Side-chain swaps in a minibinder against a protein kinase

The target is protein kinase C delta type-like, from Hyloidea.

Target sequence: MPCSTHVLLGLEYLSCGDLDQLLQSKGRLDVNSTRFYAAEMVCGIQHLHAKGIIHRDLKPENILVAETGHVKITDFGLALENMHGDRTATDHAGTEGYIAPEMDAGEEYNAAVDWFSFGVIINKMITGEREYKPKLFNESTSGAKNIILQSDSCNFSQ

Starting binder sequence: MSKKTRELLEYILESLEKIDDDEDADEKDYKELFKILRKEMAEFFENGNVDPAIAVIFAPVAYVGGEDPKEVVKELKEDIKEILKNN

The two are predicted to dock like this:
């Protein structure tokens, strides 16, 4: 039970809460929060991929936010295993709005589909929009540029 | 910004400038370019060179649905140039 050890404080810490719930509550996130959550997800995705796992259903609902502010990727029901090297897949999976174009097209795909989904999540954190919009880099997306300029975000030594 | 991140952004920018300067490029050419760029960016991430802001530009590079690809390219070029200028 992800929330059980923090019952007294944990109801608002509710580590069972997810990024979608947080975004519904706040609309969008400030640059520091976005940078922190993005770095956590990057490390999580790299960890999965190093183990030959492609998640295939990354979305805010599947990113749990712990009381510490750390995140956890959950819900591996659509995940593929043993995806090392040049291996590819062609079957369709995921949630509308987060599915990489190559997967939607029925083409061969690899772990890159998770990075597409991650990009959509980042966009939603910055802009509050679930889907990509052509005007992604307006004032609401200037935070992404600041994240780049201020961050060696997934520094393995930290 | 890391040197590897800068090199990737410069590569993407050059590729976008080339297709934008190609008056004969059609929708199929743009889709093919975006497919190549998605592959390059994914490989960049797999090599441990992940920067969240690069992930953000990944979605525009991948998305070619109901939007004018020339407009997407124009906006993406401007954003990459601003990122490179500020670092």
């Amino acid at each position: 039970m992800p929330c059980s050890t923090h019952v007294l404080l944990g109801l608002e810490y509710l580590s069972c809460g997810d990024l979608d719930q947080l975004l519904q509550s706040k609309g969008r996130l400030d640059v520091n929060s976005t940078r922190f959550y993005a770095a956590e997800m990057v490390c999580g995705i790299q960890h999965l991929h190093a183990k030959g796992i492609i998640h295939r259903d990354l979305k805010p609902e599947n990113i749990l936010v712990a009381e510490t502010g750390h995140v956890k990727i959950t819900d591996f029901g659509l995940a593929l295993e043993n995806m090392h090297g040049d291996r590819t897949a062609t079957d369709h999976a995921g949630t509308e709005g987060y599915i990489a174009p190559e997967m939607d097209a029925g083409e061969e795909y690899n772990a890159a589909v998770d990075w597409f989904s991650f990009g959509v999540i980042i966009n939603k954190m910055i802009t509050g929009e679930r889907e990509y919009k052509p005007k992604l880099f307006n004032e609401s997306t200037s935070g992404a540029k600041n994240i780049i300029l201020q961050s060696d975000s997934c520094n393995f030594s930290q | 910004m890391s040197k590897k991140t800068r090199e990737l952004l410069e590569y993407i920018l050059e590729s976008l400038e080339k297709i934008d300067d190609d008056e004969d490029a059609d929708e199929k050419d743009y889709k093919e370019l975006f497919k190549i760029l998605r592959k390059e960016m994914a490989e960049f991430f797999e090599n441990g060179n992940v920067d969240p802001a690069i992930a953000v530009i990944f979605a525009p590079v991948a998305y070619v649905g109901g939007e004018d690809p020339k407009e997407v390219v124009k906006e993406l070029k401007e954003d990459i140039k601003e990122i490179l200028k500020n670092n």

Every structure and every verdict on binding here comes from prediction, not measurement.

1. Problem: The starting binder is our template, the design to beat. What does F45H, in its second helix, do? Solution: Predicted binding is about level, and the template stays. Like phenylalanine, histidine rests against target Trp115 and makes a backbone hydrogen bond to Gln46. The pose shifts and it also meets target Val42, but one ring seems to stand in for the other.

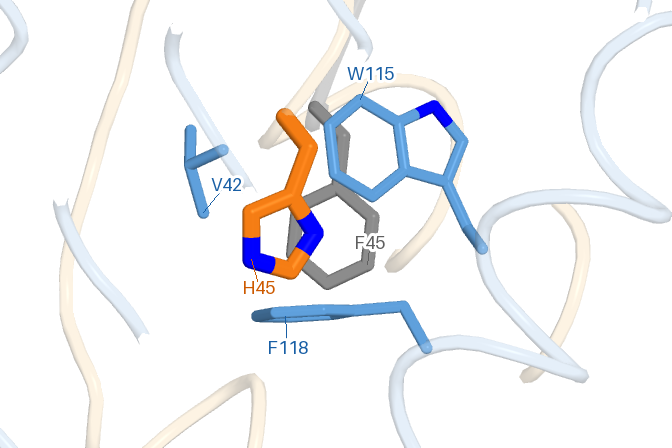
F45H beside target Val42, Trp115 and Phe118, with the old side chain gray, the new one orange and target residues blue. The close-ups each come from a single predicted structure, whose polar contacts are dashed; the text goes by what most predictions agree on, which may be fewer bonds.

2. Problem: How does V56L, in the third helix, fare? Solution: It brings a predicted gain and becomes the template. Valine touches target Ile122, Ile126, Phe137 and Ala144, whereas leucine touches Thr34 and Ile126. The binder resettles, bringing its Phe45 against target Val42 and its Phe58 against target Phe118, so the benefit may lie in the wider hydrophobic fit.

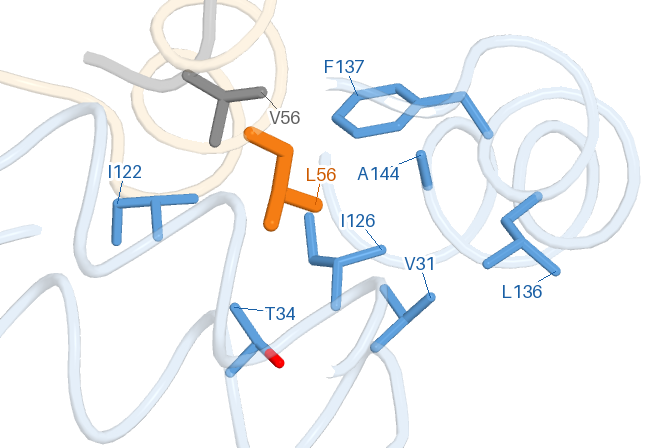
V56L among target Thr34, Ile122, Ile126 and Phe137.

3. Problem: What about A59V, one turn along that helix? Solution: The result is a predicted loss, so alanine stays. Valine trades target Ile122 for Gly119 and Tyr132 while keeping Asn123. Binder Phe45 and Phe58 lose their newly made contacts, suggesting that the branched side chain disturbs its neighbours in this setting.

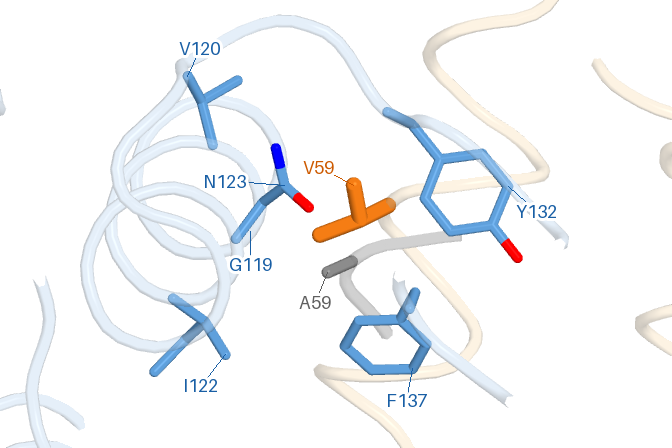
A59V near target Gly119, Ile122, Asn123 and Tyr132.

4. Problem: Suppose we combine R38Y in the second helix with A53N in the third. What follows? Solution: A predicted gain, and both swaps enter the template. Tyr38 keeps arginine's contacts with target Pro101 and Phe116, adds Ala112 and hydrogen-bonds to Glu102. A ring with a polar tip plausibly suits this mixed patch. Binder Asn53 only grazes target Arg35, but the pose moves and neither swap is tested alone.

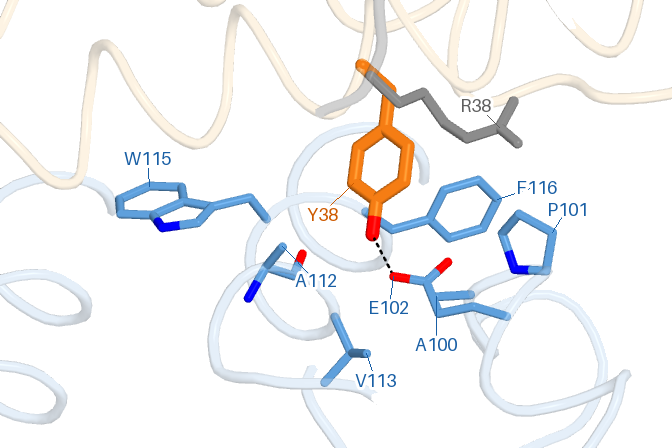
R38Y by target Pro101, Glu102, Ala112 and Phe116, with the old binder overlaid on the new pose.

5. Problem: What comes of P60V, in the third helix? Solution: This mutant shows a predicted loss and is set aside. Proline has no steady partner, while valine reaches target Tyr132. However, binder Val64 leaves target Phe116, which may cost more than the added contact returns.

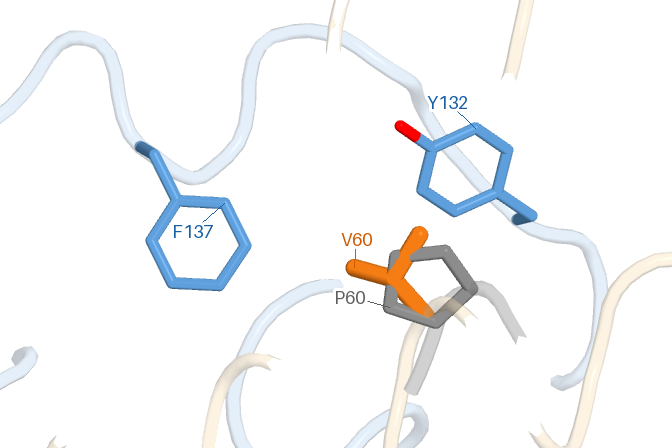
P60V near target Tyr132 and Phe137, with the old binder overlaid on the new pose.

6. Problem: How do E46Y, Y63D and V72I, in the second, third and fourth helices, act together? Solution: They cause a large predicted loss, and none is kept. Binder Glu46 hydrogen-bonds to target His49 and Trp115, whereas tyrosine there finds no lasting contact. Binder Asp63 merely brushes target Asn123 and Arg130, and position 72 remains unengaged. The broken hydrogen bonds are a likely cause, though not an isolated one.

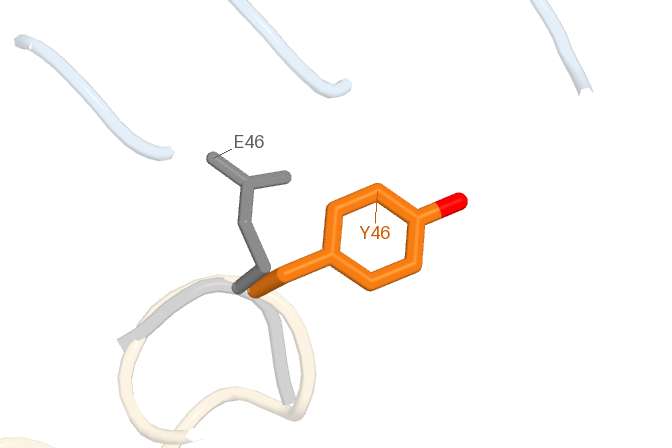
E46Y, with the old binder overlaid on the new pose and no target residue near enough to draw.

7. Problem: What happens with P52L and L56K, both in the third helix? Solution: The predicted loss is large, and the template stands. Leucine at 52 lies against target Arg35, as proline does. Lysine at 56 gives up leucine's contacts with target Thr34 and Arg35, and the pose shifts. A positive charge is probably unwelcome beside that arginine and the nearby hydrophobic residues.

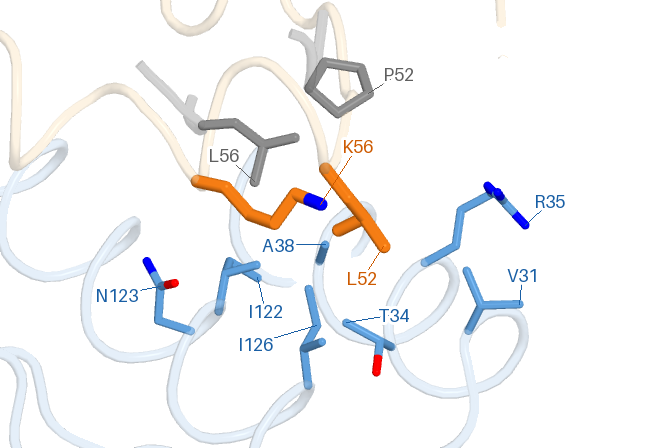
L56K and P52L near target Thr34, Arg35, Ile122 and Ile126.

8. Problem: What if P52L is paired with the loop swap E67Q? Solution: This pair yields a predicted gain and is carried forward. Binder Leu52 again meets target Arg35. Where glutamate has no stable contact, Gln67 settles against target Glu131, Tyr132 and Pro134 in a shifted pose, hydrogen-bonding to the Tyr132 backbone. Removing a negative charge near Glu131 may help. The result also points to L56K as the previous mutant's trouble.

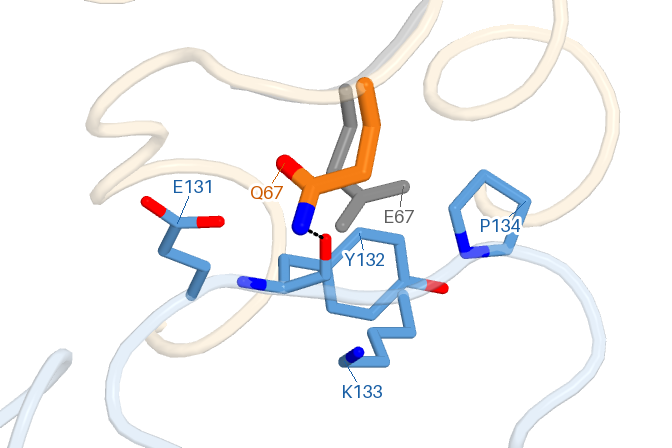
E67Q by target Glu131, Tyr132 and Pro134, with the old binder overlaid on the new pose.

9. Problem: How does A59V do alongside D21K, in the first helix? Solution: We get a predicted loss and keep neither. Binder position 21 has no steady hold on the target either way. Valine at 59 forfeits alanine's contacts with target Ile122 and Asn123 and finds no replacement, which may explain the decline.

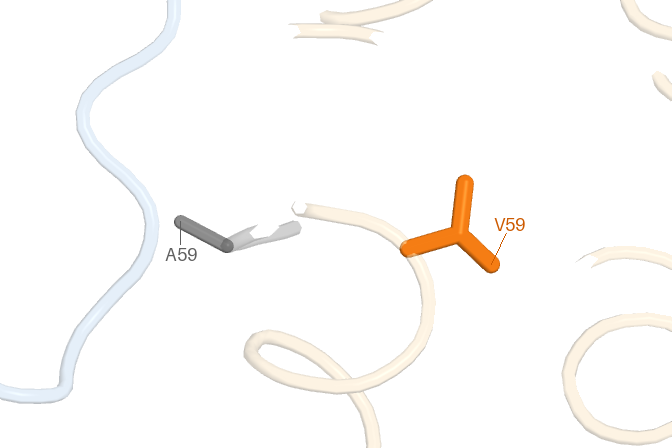
A59V, with the old binder overlaid on the new pose and no target residue within drawing range.

10. Problem: What do I57Y and A59Y do with I83V, in the fourth helix? Solution: Together they give a predicted loss, leaving the template unchanged. Binder Tyr57 and Val83 pick up target Phe137 and Thr141, respectively. But Tyr59 only skims target Gly119, losing Ile122 and Asn123 as the pose moves. Its ring may be too bulky here, though the three effects cannot be separated.

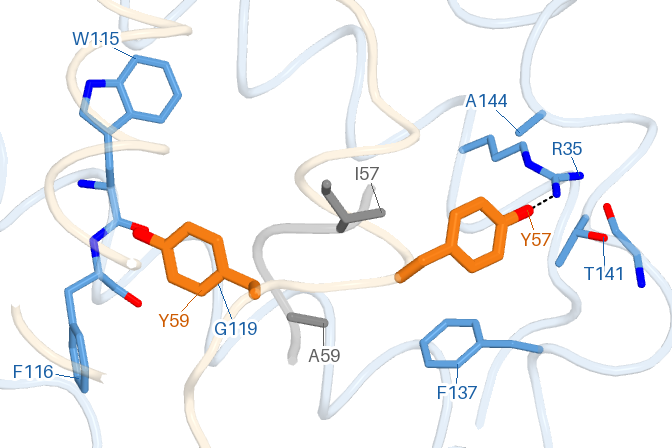
A59Y and I57Y among target Trp115, Phe116, Gly119 and Phe137.

11. Problem: What of F58I, A59V and Y63R, all in the third helix? Solution: A predicted gain makes this mutant the template. Binder Ile58 keeps target Trp115 but releases Phe118 and Gly119. In the shifted pose, binder Val59 covers target Phe116, Gly119 and Val120. Binder Arg63 leans on target Phe116, which tyrosine hardly reaches, and hydrogen-bonds to the Gly97 backbone. Valine at 59 features in two earlier losses, so perhaps it needs the room left by a smaller neighbour.

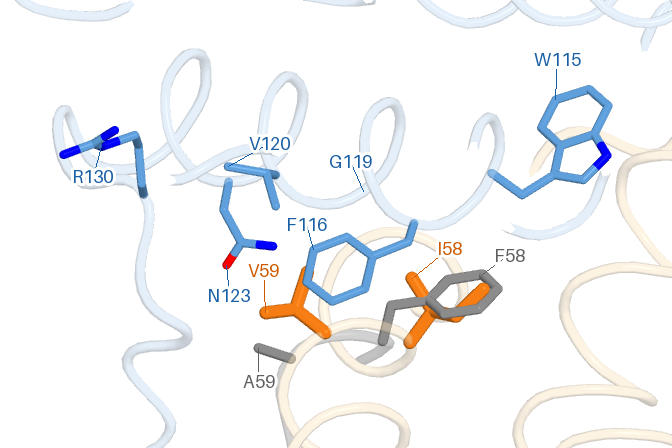
A59V and F58I by target Trp115, Phe116, Gly119 and Val120, with the old binder overlaid on the new pose.

12. Problem: Where do A42N, in the second helix, and D51E, in the following loop, lead? Solution: To a large predicted loss, so both are dropped. In the template, Ala42 nestles against target Ala112 and Trp115, while Asp51 has no regular partner. The mutant cannot be placed reliably on the target, so crowding by the larger, polar asparagine is only a guess.

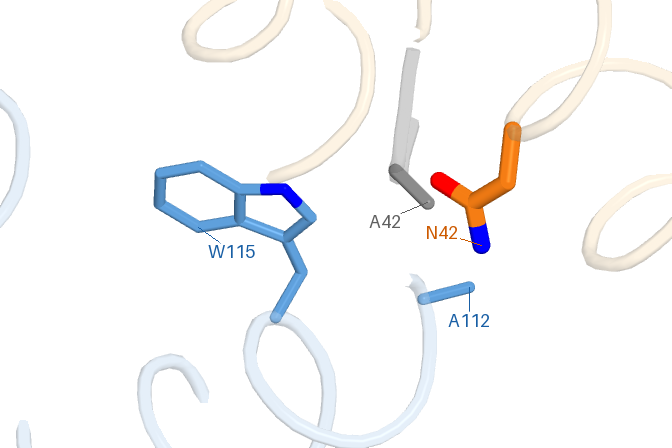
A42N beside target Ala112 and Trp115.

13. Problem: Back in the second helix, what does F45S do? Solution: It produces a predicted loss, and phenylalanine stays. Serine still touches target Trp115 but not Phe118, and the altered pose lifts binder Ala42 off target Ala112 and Trp115. Since histidine is tolerated in the starting binder, a ring here may help seat the helix.

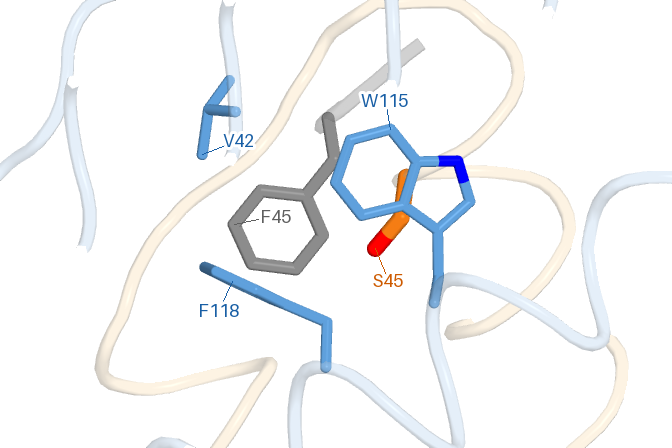
F45S near target Val42, Trp115 and Phe118.

14. Problem: How does N53P, early in the third helix, turn out? Solution: The swap is a predicted loss and is not adopted. Asparagine scarcely reaches target Ile147 and Ile148, while proline presses on Phe137 and Ile147. Other contacts form too, but binder Val50 leaves target Ala38 and Ala39, and the backbone hydrogen bond to target Gln46 passes from binder Glu46 to Phe45. These mixed changes do not clearly explain the result.

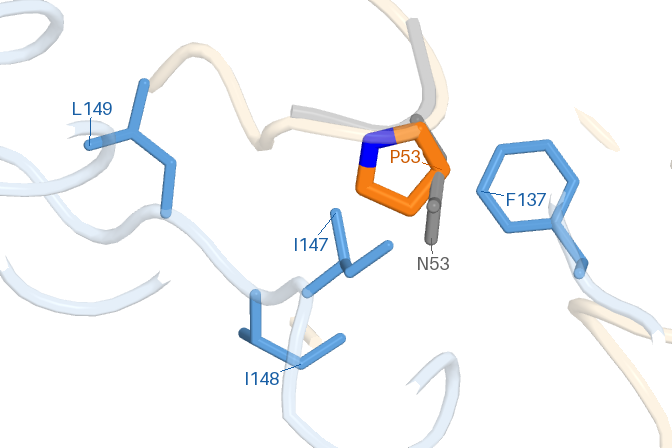
N53P beside target Phe137, Ile147 and Ile148.

15. Problem: What follows from V59I with E75R, in the fourth helix? Solution: Predicted binding hardly changes, so the template is retained. Binder Ile59 keeps valine's partners and adds target Tyr132, while Arg75 exchanges a faint touch on target Pro134 for contact with Asn138. Binder Arg63 loses its hydrogen bond and Tyr38 leaves target Phe116, possibly cancelling the additions.

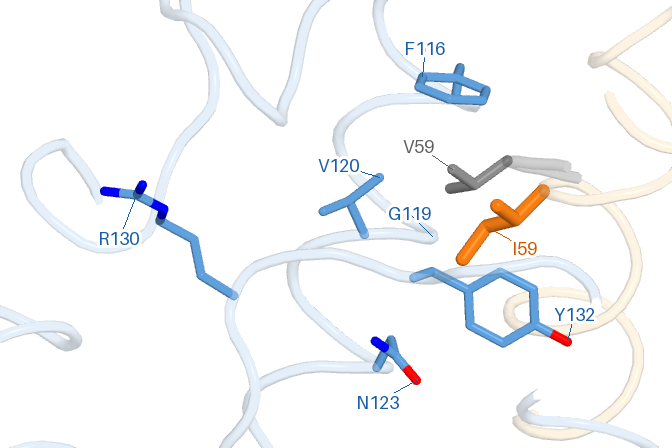
V59I among target Phe116, Gly119, Val120 and Tyr132.

The best design is mutant 11, a large predicted gain over the start, with a confidently modelled interface. It carries R38Y, P52L, A53N, V56L, F58I, A59V, Y63R and E67Q.

Final binder sequence: MSKKTRELLEYILESLEKIDDDEDADEKDYKELFKILYKEMAEFFENGNVDLNIALIIVPVARVGGQDPKEVVKELKEDIKEILKNN

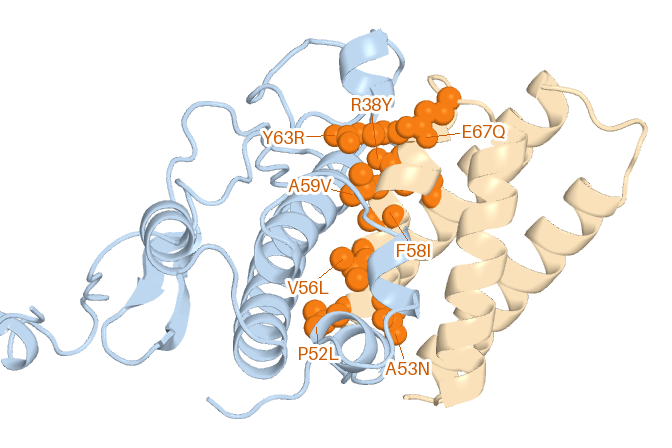
The final complex, with the target pale blue, the binder pale orange and side chains that differ from the start as orange spheres.

What, then, does this target want? On the binder's second helix, the predictions favor tyrosine at 38 for target Glu102 and Phe116, a small residue at 42 and a ring at 45 against target Trp115, and glutamate at 46 to hydrogen-bond with target His49 and Trp115.

In the following loop and third helix, they favor aliphatic side chains at 50, 52, 56, 58 and 59, with valine at 59 favored only in the company of Ile58 and Arg63. Neutral glutamine at 67 arrives with a predicted gain, although its contacts do not persist in the final model. On the fourth helix, binder Asp79 hydrogen-bonds to target Tyr132, and binder Glu82 pairs with target Lys145.

The predictions disfavor serine at 45, proline at 53 and valine at 60. Less certainly, because they come with other swaps, they also disfavor asparagine at 42, tyrosine at 46 or 59, and lysine at 56. A swap that adds a contact of its own can still bring a predicted loss when its neighbours lose theirs.